# Designing a nanobody against a Bacteroidota two-component response regulator

Target, a two-component system response regulator (possibly one domain of it): MEILVIDDKQSLSELVAQFLGQSYQVTTKENGLEALTWLQKGNLPDLIITDLEMPEMDGFVFIEKVKGSGLFSDIPIIVLSCRESSADRIKCLKLGAQDYMVKPFNPEELLIRVDKLIMQ

Starting nanobody and first reference, numbered sequentially: QVQLQESGGGLVQAGGSLRLSCAASGFTGSIPIMGWYRQAPGKEREFVAAIFGDGTIFYADSVKGRFTISRDNAKNTVYLQMNSLKPEDTAVYYCAALLESGGELDEYWGQGTQVTVSS

Folding the sequences together gives this model.
């Protein structure tokens, strides 16, 4: 089972990858463009964790492109963001994200949410 | 304005111990995540250990049982006690902190401290 983690904060992406890497194969990318390129090369993760504020391609655009694709739209997406507003949460859910967590987060809670989505 | 200062690196023989410190200054409020990362010559940086604001601690598998992270909230300082050091632990060790600023987490890195473990 493979997870794609997208966050431009390298300390955070490295921490998340190490924590989830105890249970899953983890690939990290620094922005939505690198992540989308990776998917287009034929890599299909079982779940995506994405930030919203990233250079090159932000998380809103990334979610929209993935969920609008016939190849990738079934891959569940968890948003992991410091944005706390209901408007941002609603926007992500309407774009097709399955879950939304606010930073800072508890790694054990993140794993529980990942497990639930991968096992469905 | 935010500054992270590592100290405590040096040369040590295999089996020895070192204690690293990272003092954070120039901010207001708490630091939700602080951690240690390392980069060996010719390799990519890797995660070592982190401590969260709620006291949750996480270690890389390669250091579990040998390294201990702790924090002094009064001094905004995080420590890494490194025991049973191996030549493979040779690296520049960096402190990193994530602070909330304006609805974002901002990432800050220290300048690094060299740890060299001789056989």
């Amino acid at each position: 089972m493979e997870i794609l983690v997208i966050d431009d904060k390298q300390s955070l992406s490295e921490l998340v990858a190490q924590f989830l890497g105890q249970s899953y194969q983890v690939t990290t990318k620094e922005n939505g463009l690198e992540a989308l390129t990776w998917l287009q090369k034929g890599n299909l993760p079982d779940l995506i964790i994405t930030d919203l504020e990233m250079p090159e391609m932000d998380g809103f655009v990334f979610i929209e492109k993935v969920k609008g694709s016939g190849l990738f739209s079934d891959i569940p997406i968890i948003v992991l963001s410091c944005r706390e507003s209901s408007a941002d949460r609603i926007k992500c859910l309407k774009l097709g994200a399955q879950d939304y967590m606010v930073k800072p987060f508890n790694p054990e809670e993140l794993l529980i949410r990942v497990d639930k989505l991968i096992m469905q | 304005q935010v500054q992270l200062q590592e100290s405590g690196g040096g040369l040590v023989q295999a089996g020895g111990s070192l204690r690293l410190s990272c003092a954070a200054s120039g901010f207001t409020g708490s630091i939700p995540i602080m951690g240690w990362y390392r980069q060996a010559p010719g390799k990519e940086r890797e995660f070592v250990a982190a401590i969260f604001g709620d006291g949750t601690i996480f270690y890389a598998d390669s250091v579990k049982g040998r390294f201990t992270i702790s924090r002094d909230n009064a001094k905004n300082t995080v420590y890494l006690q490194m025991n049973s050091l191996k030549p493979e632990d040779t690296a520049v060790y960096y402190c990193a902190a994530l602070l909330e600023s304006g609805g974002e987490l901002d990432e800050y890195w220290g300048q690094g401290t060299q740890v060299t473990v001789s056989s």

None of these binders was made or tested, so all structures and binding effects are predictions.

## Leucine 105 to glutamate

The binder's Leu105, in CDR3, rests against target Lys103. Does a negative charge suit this spot?

Result: Predicted binding is weaker, so the reference stays. Glu105 forms a salt bridge with target Lys103 but lies near the target's Asp7 and Asp51, whose repulsion may outweigh it.

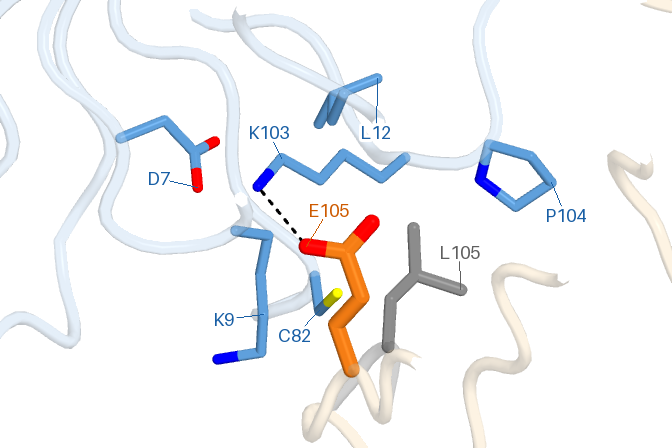
Leucine 105 to glutamate near target Asp7 and Lys103, with the old side chain gray, the new orange and the target blue. Each close-up shows one of several predicted models, with close polar atoms joined by dashes; the text goes by what most predictions agree on, which may be fewer bonds.

## Leucine 98 to lysine, glutamate 104 to tyrosine

In CDR3, Leu98 touches target Leu12, and Glu104 sits against the like-charged target Glu53. How do lysine and tyrosine compare?

Result: The calculation strongly disfavors the pair, which is dropped. No reliable binding position emerges, so contacts cannot explain why.

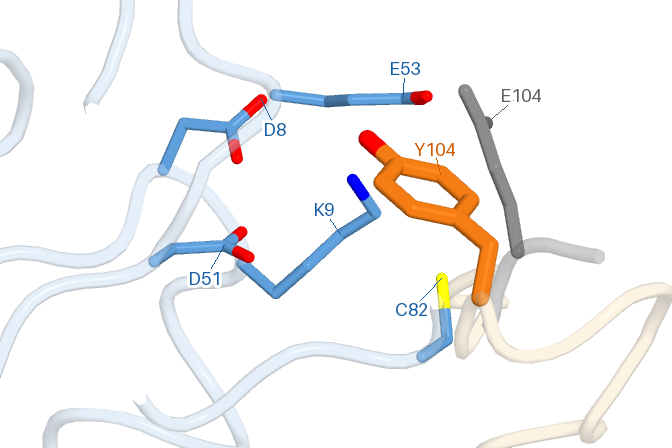
Glutamate 104 to tyrosine, overlaid on the reference pose near target Glu53.

## Phenylalanine 52 to methionine, threonine 56 to serine

In CDR2, Phe52 lies against target Leu15 and Pro107, while Thr56 grazes target Asn106. What follows from changing both?

Result: Predicted binding is about the same, and the reference stays. Both residues keep those contacts, suggesting that methionine's long nonpolar chain can stand in for the ring.

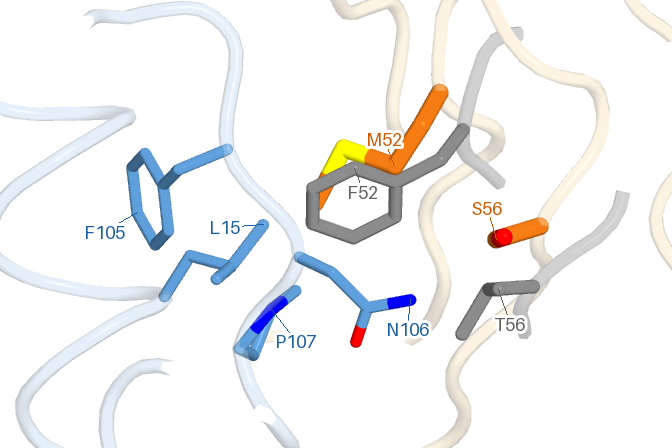
Phenylalanine 52 to methionine and threonine 56 to serine, near target Leu15, Asn106 and Pro107.

## Phenylalanine 58 to leucine, leucine 105 to aspartate

Phe58 in CDR2 covers Gln18, Phe19 and Gln22 on a target helix, and binder Leu105 meets target Lys103. Can smaller side chains serve?

Result: This design is expected to be a much weaker binder and is discarded. Its placement is uncertain, and neither mutation can be blamed separately.

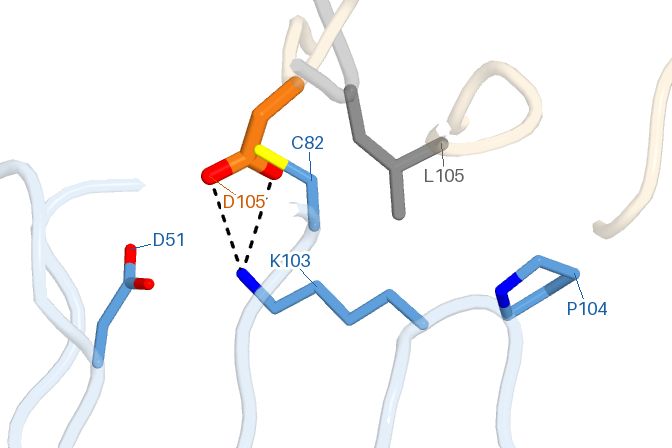
Leucine 105 to aspartate near target Asp51 and Lys103.

## Tyrosine 59 to phenylalanine, glutamate 107 to arginine

Tyr59 in CDR2 hardly reaches target Gln22. Glu107 in CDR3 hydrogen-bonds to the target's Ser11 and the backbone of Gln10 and Ser11. What do a lost hydroxyl and a reversed charge do?

Result: Predicted binding is far weaker, and neither mutation is kept. The complex cannot be modelled confidently, but arginine probably cannot accept the hydrogen bonds that glutamate did.

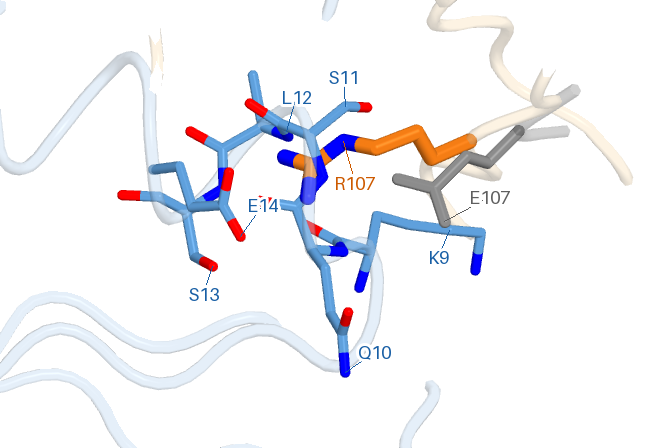
Glutamate 107 to arginine, overlaid on the reference pose near target Gln10 and Ser11.

## Leucine 98 to asparagine, glycine 103 to alanine

In CDR3, Leu98 contacts target Leu12, and Gly103 brushes target Cys82. How do an amide and an added methyl fare?

Result: The calculation has no clear preference, so the reference stays. Asn98 still touches target Leu12 and adds a hydrogen bond to target Ser11, perhaps offsetting lost hydrophobic character. Ala103 remains peripheral.

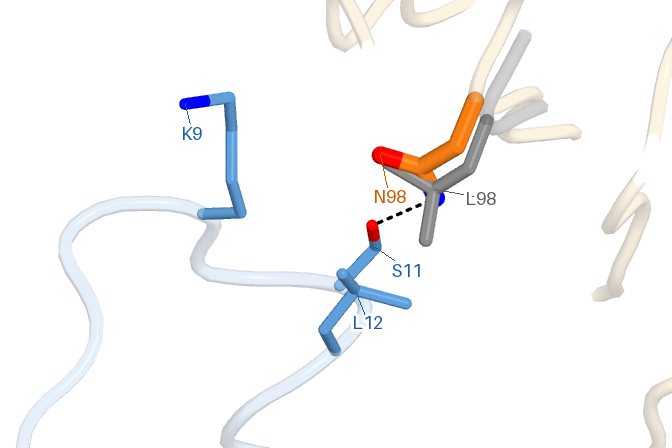
Leucine 98 to asparagine near target Ser11 and Leu12.

## Leucine 98 to tryptophan, leucine 105 to valine

These CDR3 leucines touch target Leu12 and Lys103, respectively. What if the first grows and the second shrinks?

Result: The design is heavily disfavored by the calculation and set aside. Tryptophan may be too bulky here, though there is no dependable structure to check.

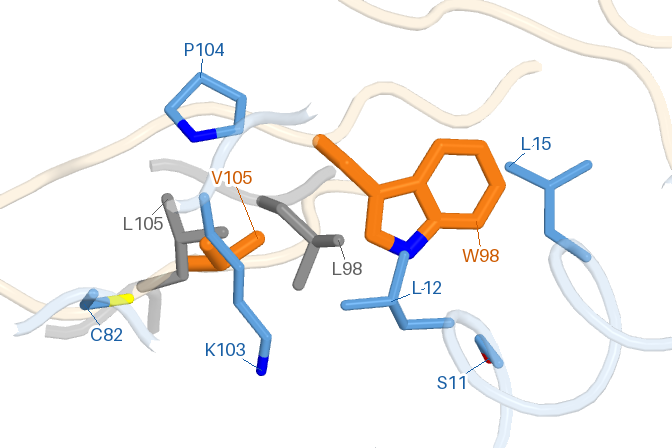
Leucine 98 to tryptophan and leucine 105 to valine, near target Leu12 and Lys103.

## Phenylalanine 52 to threonine

Binder Phe52 covers the target's nonpolar Leu15 and Pro107. Will threonine do the same job?

Result: Predicted binding is much weaker, so Phe52 remains. No trustworthy pose is found. Since methionine is tolerated, threonine is probably too short and polar for this patch.

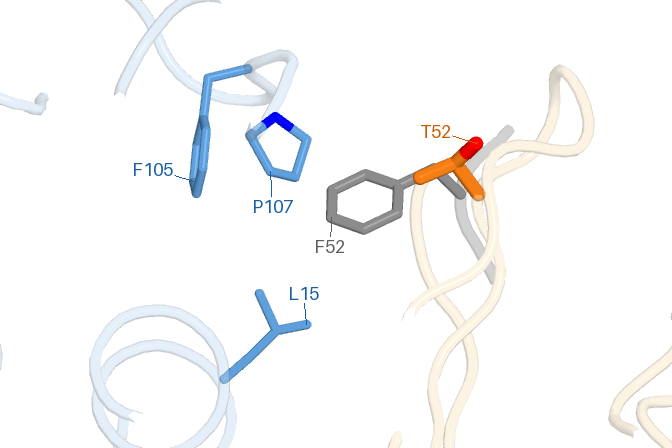
Phenylalanine 52 to threonine, overlaid on the reference pose near target Leu15 and Pro107.

## Phenylalanine 58 to tyrosine, glutamate 104 to arginine

Binder Phe58 touches target Gln18, Phe19 and Gln22, while binder Glu104 adjoins target Glu53. What do a hydroxyl and a positive charge change?

Result: Predicted binding hardly moves, and the reference stays. Tyr58 touches target Phe19 and Pro107 and hydrogen-bonds to target Asn106, apparently an even trade. Arg104 only skims the target.

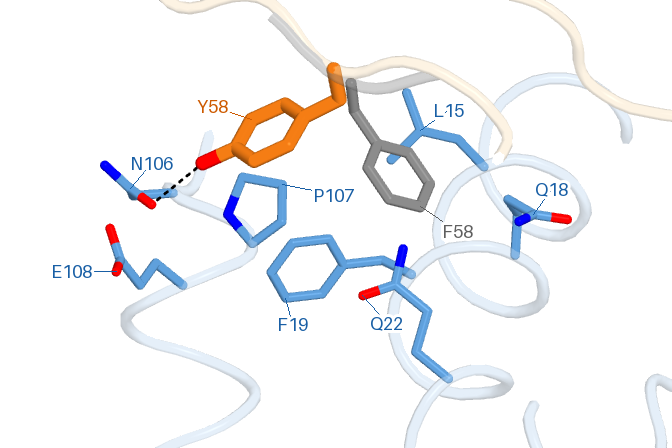
Phenylalanine 58 to tyrosine near target Phe19, Asn106 and Pro107.

## Tyrosine 59 to arginine, leucine 105 to proline

Binder Tyr59 grazes target Gln22, and binder Leu105 leans on target Lys103. How do arginine and proline fare?

Result: The design is expected to be a weaker binder and is not kept. Neither new residue holds a steady contact. Contacts shift elsewhere, with framework Arg45 losing its hydrogen bond to target Gln10, possibly because proline reshapes CDR3.

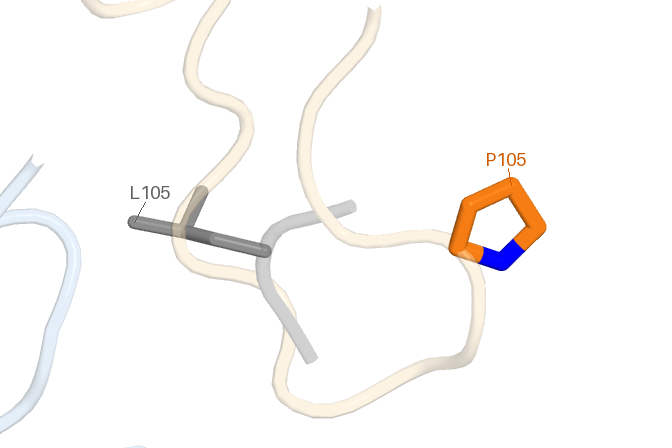
Leucine 105 to proline, with the old binder overlaid on the new pose and no target residue near enough to draw.

## Proline 32 to glutamine, leucine 105 to glutamate

Pro32 in CDR1 touches target Pro104, next to the target Lys103 that binder Leu105 contacts. What happens when both change?

Result: Predicted binding is stronger, and this becomes the reference. Gln32 touches target Lys103, with which Glu105 forms a salt bridge, and binder Ile33 reaches target Leu15. Glu105 alone is disfavored, so Gln32 makes the difference in this pairing, perhaps by letting CDR1 relax.

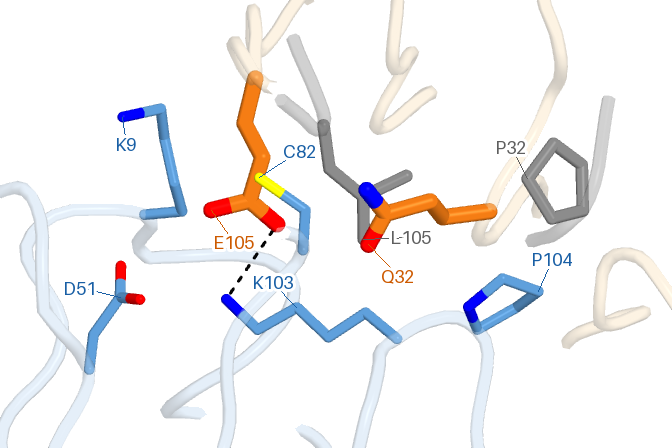
Proline 32 to glutamine and leucine 105 to glutamate, near target Lys103 and Pro104.

## Glycine 53 to tryptophan

Gly53 in CDR2 has no lasting contact with the target. What does a large ring do here?

Result: The calculation favors it, and Trp53 joins the reference. It rests on target Pro104, likely burying nonpolar surface, while binder Asp54 gains a hydrogen bond to target Asn106.

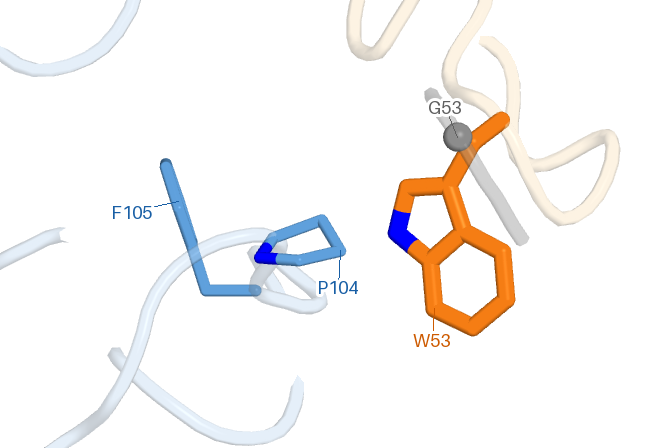
Glycine 53 to tryptophan near target Pro104 and Phe105.

## Glutamate 100 to arginine, glutamate 104 to arginine

In CDR3, Glu100 lies near target Glu84, and Glu104 now has no steady partner. What comes of reversing both charges?

Result: This design is expected to be a stronger binder and becomes the reference. Arg100 forms a salt bridge with target Glu84 and hydrogen-bonds to the target backbone at Cys82 and Lys103, while Arg104 just grazes that cysteine. Turning repulsion into attraction is a plausible cause, though neither mutation is tried alone.

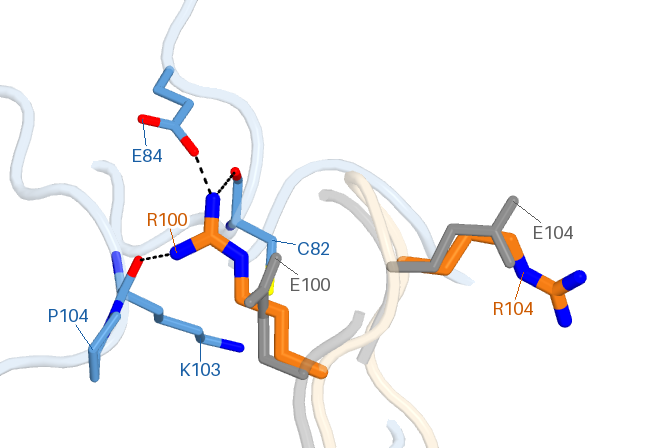
Glutamates 100 and 104 to arginine, near target Cys82, Glu84 and Lys103.

## Threonine 56 to isoleucine, leucine 98 to proline

Binder Thr56 hydrogen-bonds to target Asn106 and touches target Pro107, while binder Leu98 contacts target Lys9 and Leu12. Do these nonpolar replacements suit?

Result: Predicted binding is far weaker, and the reference stays. Ile56 keeps only the Pro107 contact, and Pro98 only Leu12. Binder Arg45 also loses its bonds to target Gln10 and Glu14, suggesting a wider disturbance.

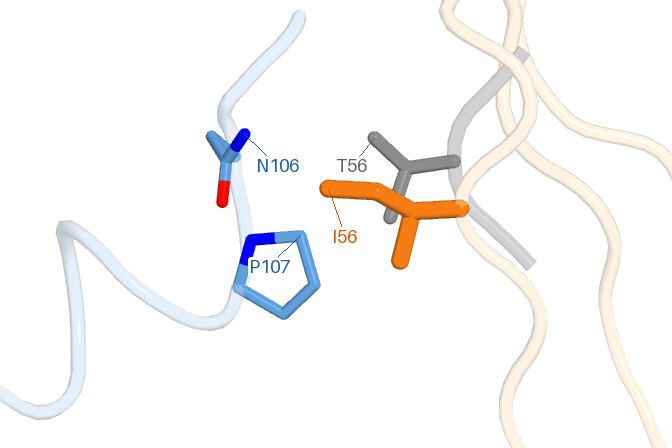
Threonine 56 to isoleucine near target Asn106 and Pro107.

## Glutamate 105 to tyrosine

Binder Glu105 pairs with target Lys103 but sits near target Asp7 and Asp51. How does a neutral ring compare?

Result: Tyrosine is strongly disfavored by the calculation, so Glu105 stays. Tyr105 still touches target Lys103 but cannot form the salt bridge, and some CDR1 and CDR2 contacts vanish. These losses seem to outweigh any relief from repulsion.

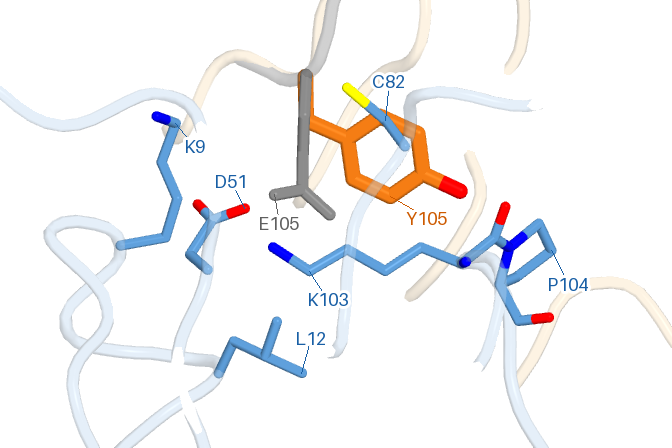
Glutamate 105 to tyrosine near target Lys9, Cys82 and Lys103.

## Tryptophan 53 to proline, glutamate 107 to aspartate

Binder Trp53 rests on target Pro104, and binder Glu107 hydrogen-bonds to target Gln10 and Ser11. What if both shrink?

Result: Predicted binding is essentially unchanged, and the reference stays. Pro53 and Asp107 preserve those contacts, which probably explains the tolerance, although other contacts come and go.

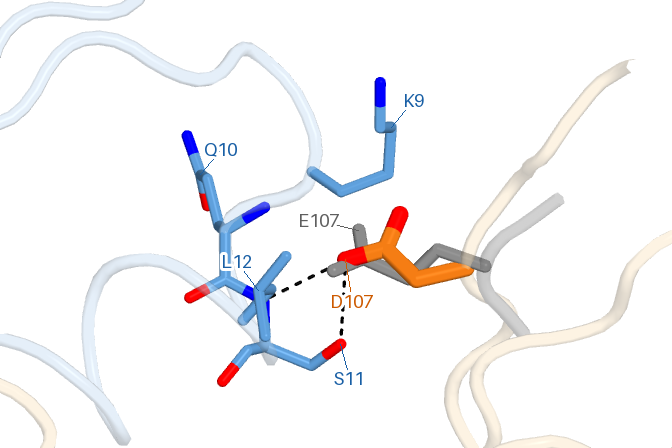
Glutamate 107 to aspartate near target Gln10 and Ser11.

## Tryptophan 53 to histidine, arginine 100 to valine

Binder Trp53 touches target Pro104, while binder Arg100 bonds to target Glu84 and nearby backbone. Can histidine and valine take over?

Result: A much weaker binder is expected, and both mutations are dropped. His53 still touches target Pro104, but Val100 makes none of arginine's polar bonds. That loss is a likely cause, though the mutations are not separated.

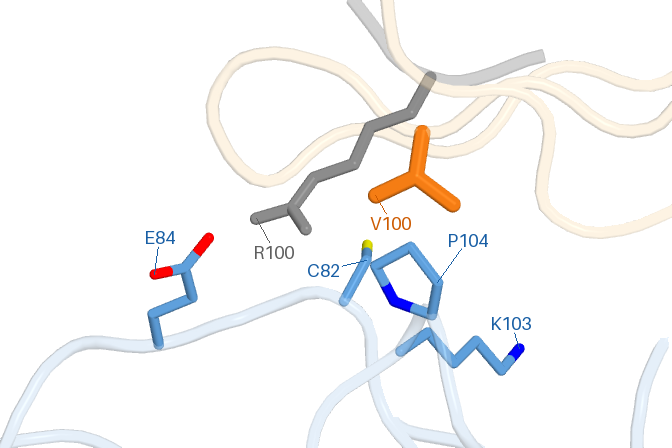
Arginine 100 to valine near target Cys82, Glu84 and Lys103.

## What the predictions favor

The best design overall is expected to be a far stronger binder than the start. It carries proline 32 to glutamine, glycine 53 to tryptophan, glutamates 100 and 104 to arginine, and leucine 105 to glutamate.

Its sequence: QVQLQESGGGLVQAGGSLRLSCAASGFTGSIQIMGWYRQAPGKEREFVAAIFWDGTIFYADSVKGRFTISRDNAKNTVYLQMNSLKPEDTAVYYCAALLRSGGREDEYWGQGTQVTVSS

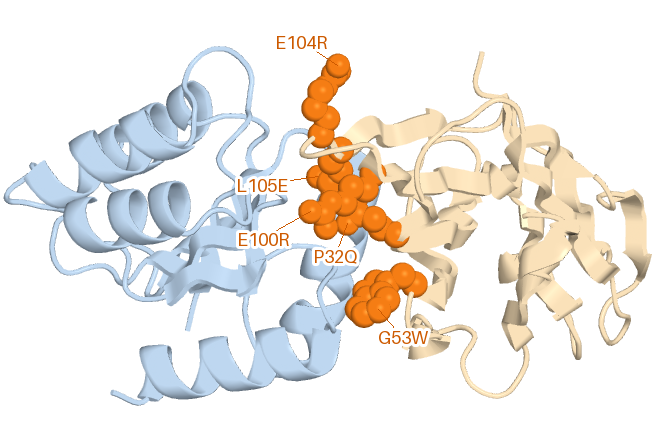
The whole complex, with the target pale blue, the binder pale orange and the mutated side chains as orange spheres.

In CDR2, the predictions favor a sizeable nonpolar residue at 52 against target Leu15 and Pro107, a side chain at 53 that reaches target Pro104, and probably an aromatic ring at 58 against target Phe19.

In CDR3, they favor arginine at 100 facing target Glu84, and an acid at 107 beside target Gln10 and Ser11. Glutamate at 105 suits target Lys103 when binder Gln32 accompanies it. Framework Tyr37, Arg45, Phe47 and Trp109, never mutated, line the target helix from Gln10 to Gln18.

The calculations argue against threonine at binder position 52 and tyrosine at 105. Less certainly, because these come in pairs, they also disfavor arginine at 107, valine at 100, and lysine, tryptophan or proline at 98.